Mutating a nanobody against a Ramlibacter hemerythrin domain-containing protein

The target is a hemerythrin domain-containing protein from Ramlibacter, possibly a single domain of it: MIDVQDDPIDQMEQDHEQMRLLARQWRALGGSPGSAPQRKVLAEQLCTQFTIHARLEEELLDPLSREALGPQALPADTDALRLRARDLIARLLQMRADDPLHDMRVERLCDTIEQHIASQQAGLFPRLRRCGADLALLGRRLRERRRELEAVSEALREEVLVSALA

The starting nanobody, numbered sequentially along its chain, is: QVQLQESGGGLVQPGGSLTLSCAASGYTYSIFAMGWFRQAPGKENEGVAAIGLLVPKTTYADSVKGRFTISRDNAKDTVYLRMNSLKPEDTAIYYCASSDRFSLRFDGFDYWGQGTQVTVSS

All structures and binding effects here are predicted by computer, not measured in a laboratory.

What does T28Y do in the binder's CDR1, where the threonine's backbone hydrogen-bonds to target R141? Predicted affinity rises, and this mutant becomes the running best. The tyrosine lies against R141 and hydrogen-bonds to target R140, while binder Y27 takes over from Y29 in contacting target E148. A ring with a polar tip probably suits these arginines, though the neighboring shifts may also contribute.

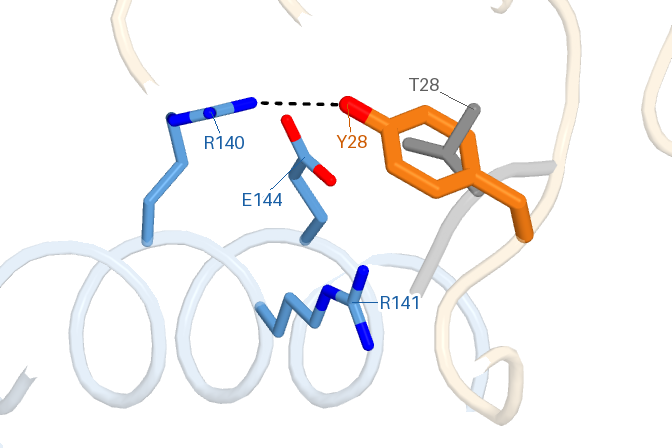
T28Y near target R140, R141 and E144, with the old side chain gray, the new one orange and target residues blue. Throughout, dashed lines are the polar contacts of just the one model drawn; only those that persist from model to model count as bonds in the text.

How do K57R and F102H fare together? Binder K57, in CDR2, forms a salt bridge with target E67, and F102, in CDR3, rests on target P63, L64 and E67. Computed binding goes down, so neither is kept. The arginine only grazes E67, and the histidine hydrogen-bonds to E67 but leaves L64. Binder Y28 also slips off target R141. Any of these lost contacts could matter.

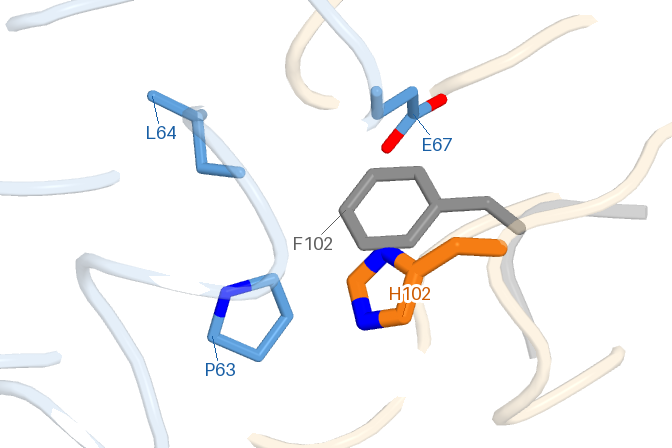
F102H beside target P63, L64 and E67.

What if F102H is paired with L54V? Binder L54, in CDR2, sits against target L64, L137 and L138 and shares a backbone-to-backbone hydrogen bond with D134. The mutant scores below the running best. Valine keeps the hydrogen bond but misses L138, and the histidine touches only P63. Thinner nonpolar packing is a plausible cause, but this pair cannot show which site is responsible.

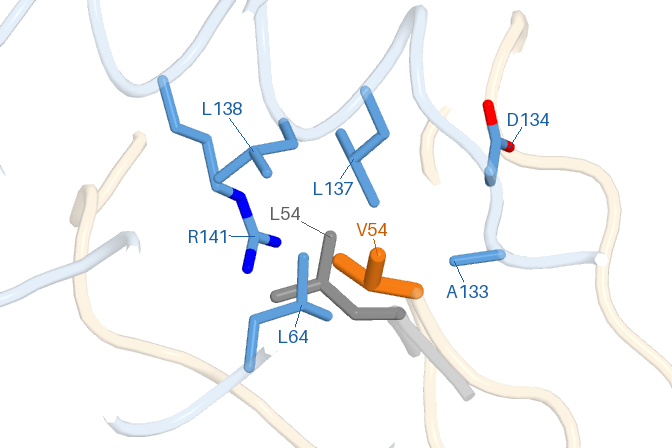
L54V among target L64, D134, L137 and L138.

What comes of S30T with V55L? Binder S30, in CDR1, has no lasting target contact, while V55, in CDR2, touches target E67 and A68. The result is a predicted gain, and both mutations enter the running best. The threonine just brushes target R141, whereas the leucine adds target L64 and A133 to the valine's contacts. Its longer nonpolar reach is the likelier explanation, although neither mutation is tested alone.

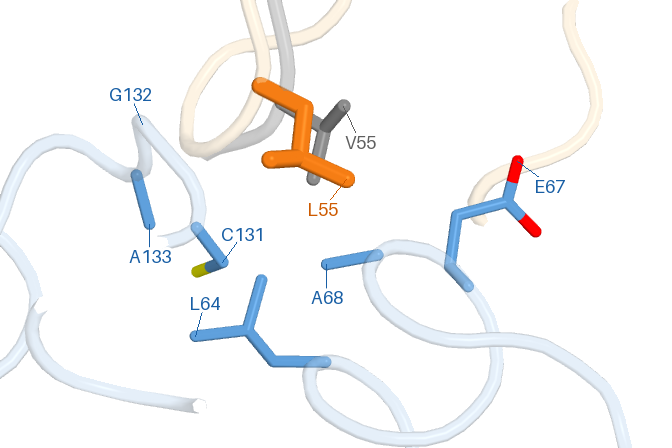
V55L with target L64, E67, A68 and A133.

How does the binder respond to Y29R and P56R? Its Y29, in CDR1, hydrogen-bonds through the backbone to target R141, and its P56, in CDR2, lightly touches target G132. Predicted affinity falls sharply, and the mutant is dropped. No reliable bound arrangement emerges, so there are no new contacts to read. Positive charge near target R141 and R145 could be unfavorable, as could losing a proline that stiffens the loop.

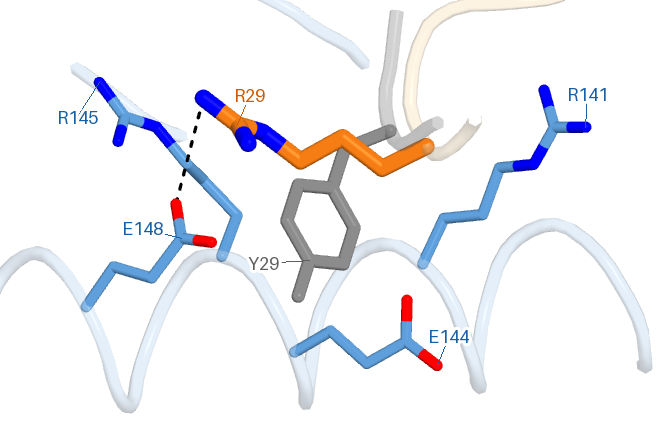
Y29R near target R141, E144, R145 and E148.

What happens when F102H comes with S103G, also in CDR3? Binder F102 covers target P63, L64 and E67, while S103 makes no regular contact. Computed binding is essentially unchanged, and the running best stays. This time the histidine retains all of those partners and hydrogen-bonds to the backbone of L64, while the glycine skims E67. One flat ring can apparently stand in for another here.

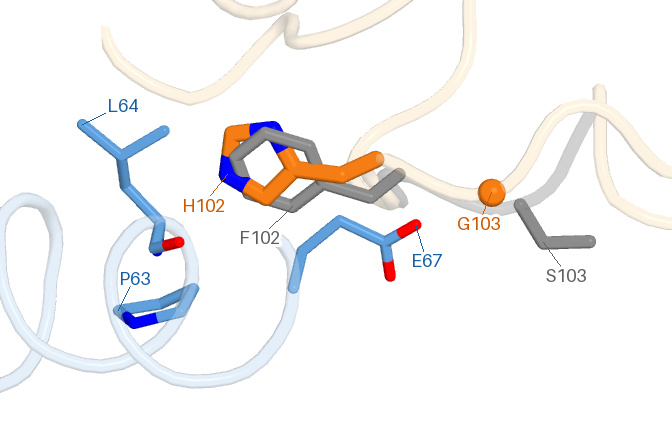
F102H and S103G with target P63, L64 and E67.

And what of S103G with K57R, changing the noncontacting serine and the lysine that pairs with target E67? The mutant scores about level with the running best and is not adopted. The arginine lies against E67 and preserves the salt bridge, while the glycine stays clear of the target. Either positive side chain seems able to serve this glutamate.

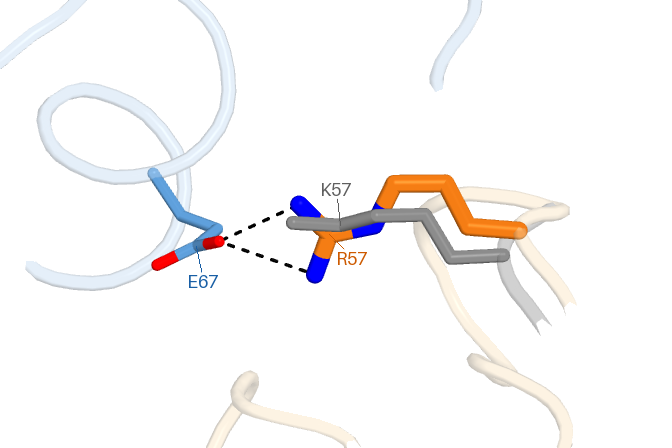
K57R next to target E67.

What does L54V do by itself? In the running best, the leucine touches target L137 and L138 and bonds backbone to backbone with D134. This is a predicted loss, so leucine stays. Valine holds the hydrogen bond and touches target L64 and L137, but again misses L138. Binder F32 also loses target P63. The shorter side chain probably fits this cluster of leucines less well.

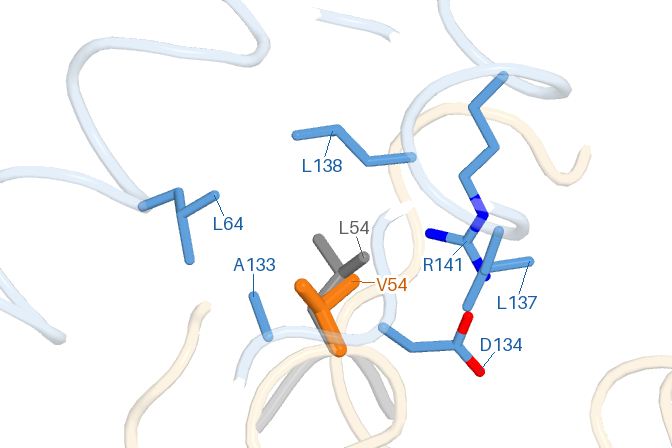
L54V with target L64, D134, L137 and L138.

How does L54W compare, putting a large ring system where leucine meets target L137 and L138? Computed binding goes down, and the running best is unchanged. Tryptophan keeps those contacts and the D134 hydrogen bond, and adds target L60, L64 and R141. The extra contacts do not explain the loss. With both a smaller and a larger residue scoring lower, shape seems to matter more than bulk.

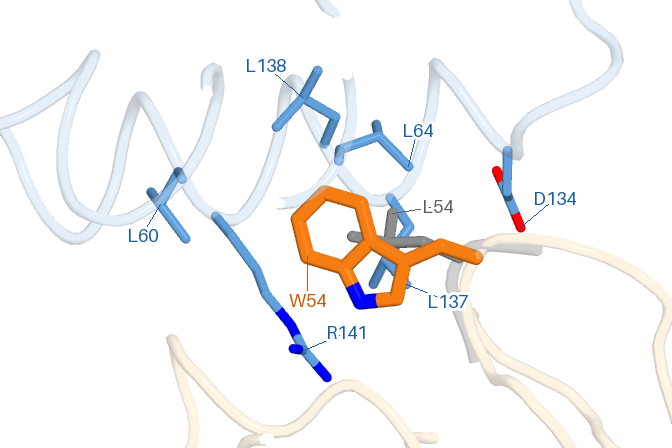
L54W among target L60, L64, D134, L137, L138 and R141.

What follows from Y28D and F32P in CDR1? Binder Y28 leans on target R141, and F32 on target L60 and P63. Predicted affinity falls, and both are discarded. Neither new residue holds a contact with the target, even though aspartate might be expected to attract the nearby arginines. The missing rings could be responsible, or proline could distort the loop.

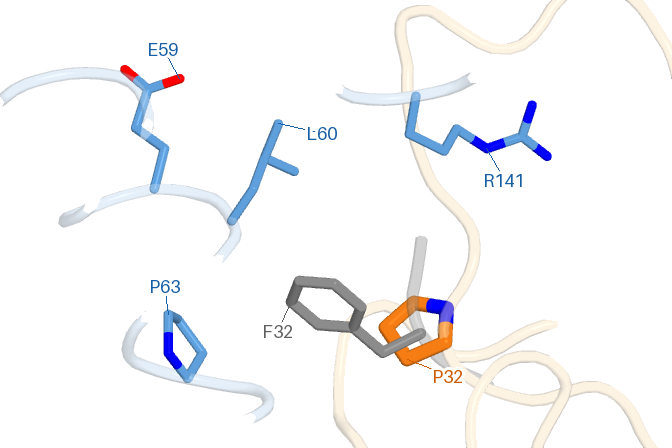
F32P near target E59, L60, P63 and R141.

Does S103G matter alone, given that the binder's serine has no persistent partner on the target? Computed binding holds steady, and serine is retained. Glycine finds no partner either, so this position appears to contribute little to the interface.

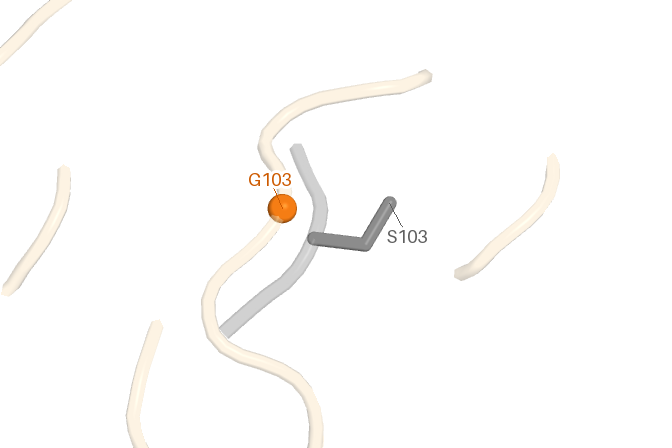
S103G, with no target residue close enough to be drawn.

What is the effect of F102H alone, at the binder's contact with target P63, L64 and E67? The mutant scores about the same as the running best, which keeps its phenylalanine. Histidine covers the same residues, suggesting that a more polar ring is tolerated. The earlier losses involving F102H may therefore reflect its partner mutations or the older background.

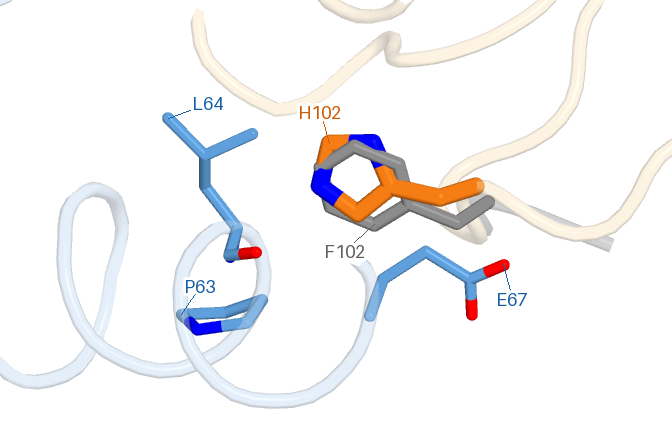
F102H against target P63, L64 and E67.

How does Y27I affect the binder, whose CDR1 tyrosine rests on target E148? Predicted affinity hardly moves, and the mutation is not carried forward. Isoleucine makes no lasting contact, so the tyrosine's touch on E148 is probably worth little.

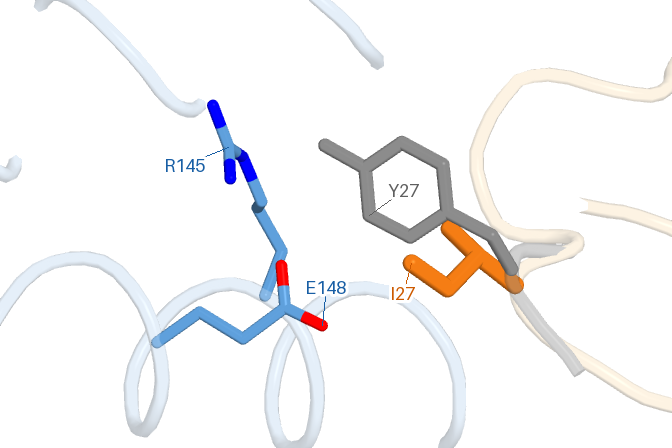
Y27I near target R145 and E148.

What about I31L with F32K in CDR1? Binder I31 hydrogen-bonds through its backbone to target R141, and F32 lies on target L60 and P63. Computed binding goes up, making this the running best. Leucine preserves the backbone bond, while lysine only grazes P63, so the contacts do not account for the gain. Lysine might benefit from the negative charge of nearby target E59, but no salt bridge is seen. The phenylalanine is evidently dispensable in this combination.

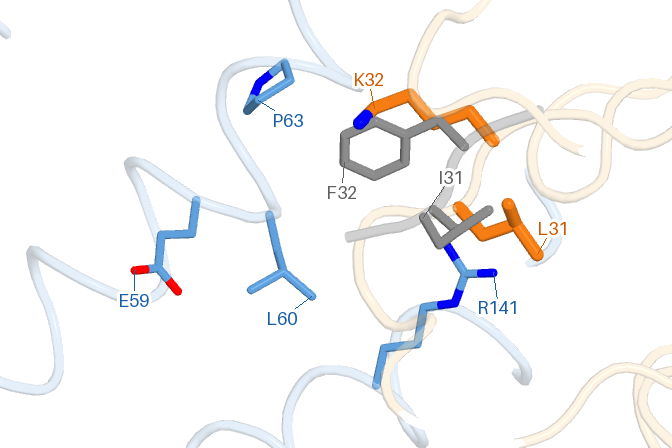
F32K and I31L near target E59, L60, P63 and R141.

Where do Y27M and P56N lead? Binder Y27 now only brushes target E148, and P56 is similarly light on target G132. The mutant scores far below the running best and is set aside. It has no dependable modelled placement on the target. Since position 27 accepted isoleucine, suspicion falls on removing the proline, though methionine's effect is not isolated.

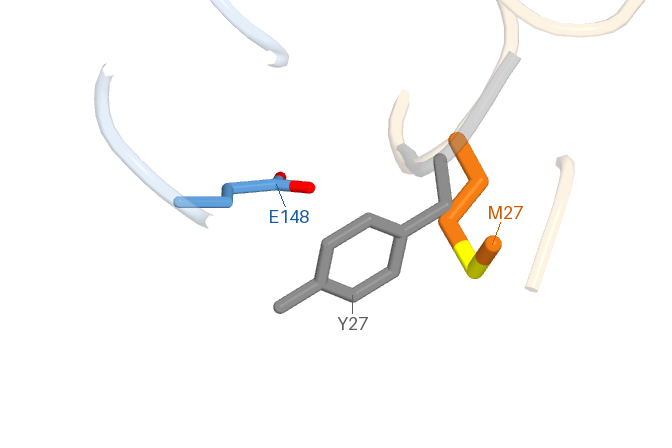
Y27M near target E148, with the mutant overlaid on the earlier design's pose.

What results from L31I with D100S? Binder L31 makes the backbone hydrogen bond to target R141, and D100, in CDR3, has no stable contact. There is no clear predicted gain or loss, so the running best stands. Isoleucine makes the same bond, and serine remains out of contact. This hints that F32K drove the earlier gain, although the accompanying D100S leaves that unproven.

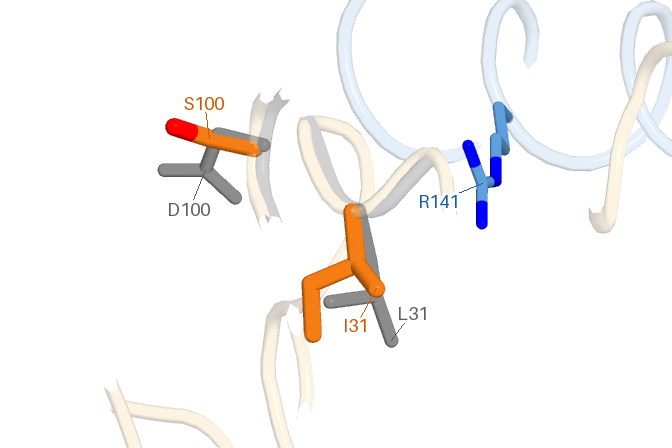
L31I and D100S, shown with target R141.

How do Y29Q and L55Y perform? Binder Y29 lies across target L60, R141 and R145, with a backbone hydrogen bond to R141, and L55 contacts target L64, E67, A68 and A133. Predicted affinity falls, and neither is kept. Glutamine retains the backbone bond but trades the ring's packing for a contact with target E144. Tyrosine at 55 picks up target G132 and gives up L64. Either loss of nonpolar contact could explain the decline.

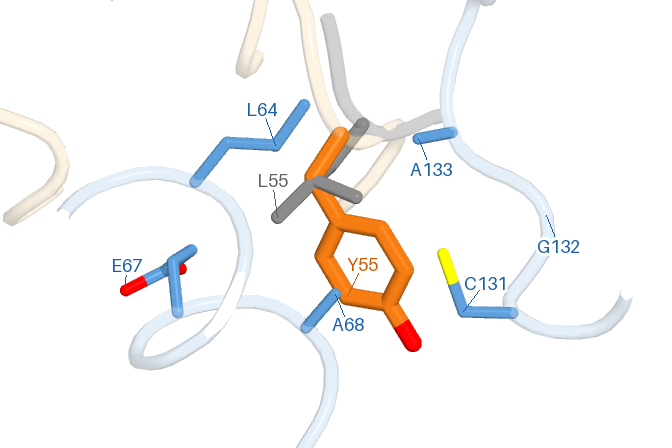
L55Y with target L64, E67, A68, G132 and A133.

What do L31P and P56A do, replacing the leucine whose backbone bonds to target R141 and the proline at the edge of target G132? Computed binding drops steeply, and the running best is retained. The prediction settles on no trustworthy complex. Proline at 31 removes a backbone NH and restricts CDR1, while alanine at 56 may loosen CDR2. Every mutant lacking P56 shows a large predicted loss, which suggests a structural role, but each carries a second mutation.

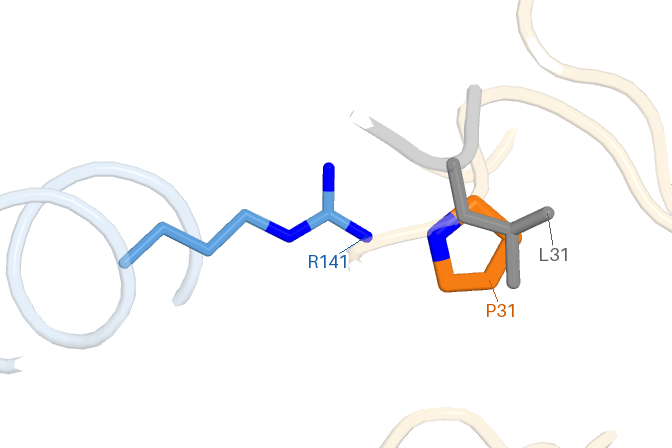
L31P near target R141, with the mutant overlaid on the earlier design's pose.

The best design overall carries T28Y, S30T, I31L, F32K and V55L. It has a confidently modelled interface and scores far above the start in predicted binding. Its sequence is: QVQLQESGGGLVQPGGSLTLSCAASGYYYTLKAMGWFRQAPGKENEGVAAIGLLLPKTTYADSVKGRFTISRDNAKDTVYLRMNSLKPEDTAIYYCASSDRFSLRFDGFDYWGQGTQVTVSS

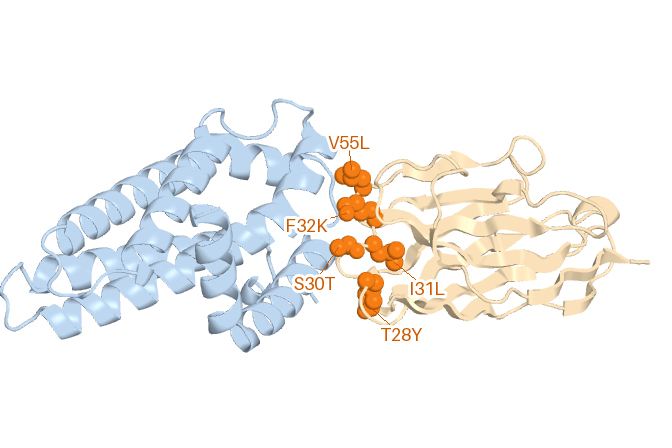
The final complex, with the target pale blue, the binder pale orange and side chains that differ from the start as orange spheres.

The predictions favor a binder that lays well-fitted nonpolar side chains on this target's helices. Leucine at binder position 54 meets target L137 and L138 while its backbone bonds to D134. Leucine at 55 spans target L64, E67, A68 and A133. A ring at 102, either phenylalanine or histidine, covers target P63, L64 and E67, and lysine or arginine at 57 can pair with E67.

Around the target's arginines, the favored binder has tyrosine at 29 against L60, R141 and R145, with backbone hydrogen bonds from positions 29 and 31 to R141. Leucine or isoleucine appears adequate at 31. Tyrosine is preferred to threonine at 28, although it is not among the main final contacts, and lysine at 32 belongs to the best combination for unclear reasons. In the binder's framework, N74 hydrogen-bonds to target D134 and R140, and D77 forms a salt bridge with R140, but neither is tested by mutation.

The predictions argue most directly against valine or tryptophan at binder position 54. On the weaker evidence of paired mutations, they also discourage replacing P56 or Y29, putting proline at 31 or 32, and using aspartate at 28 or tyrosine at 55. Positions 27, 100 and 103 show little predicted benefit from the substitutions tried.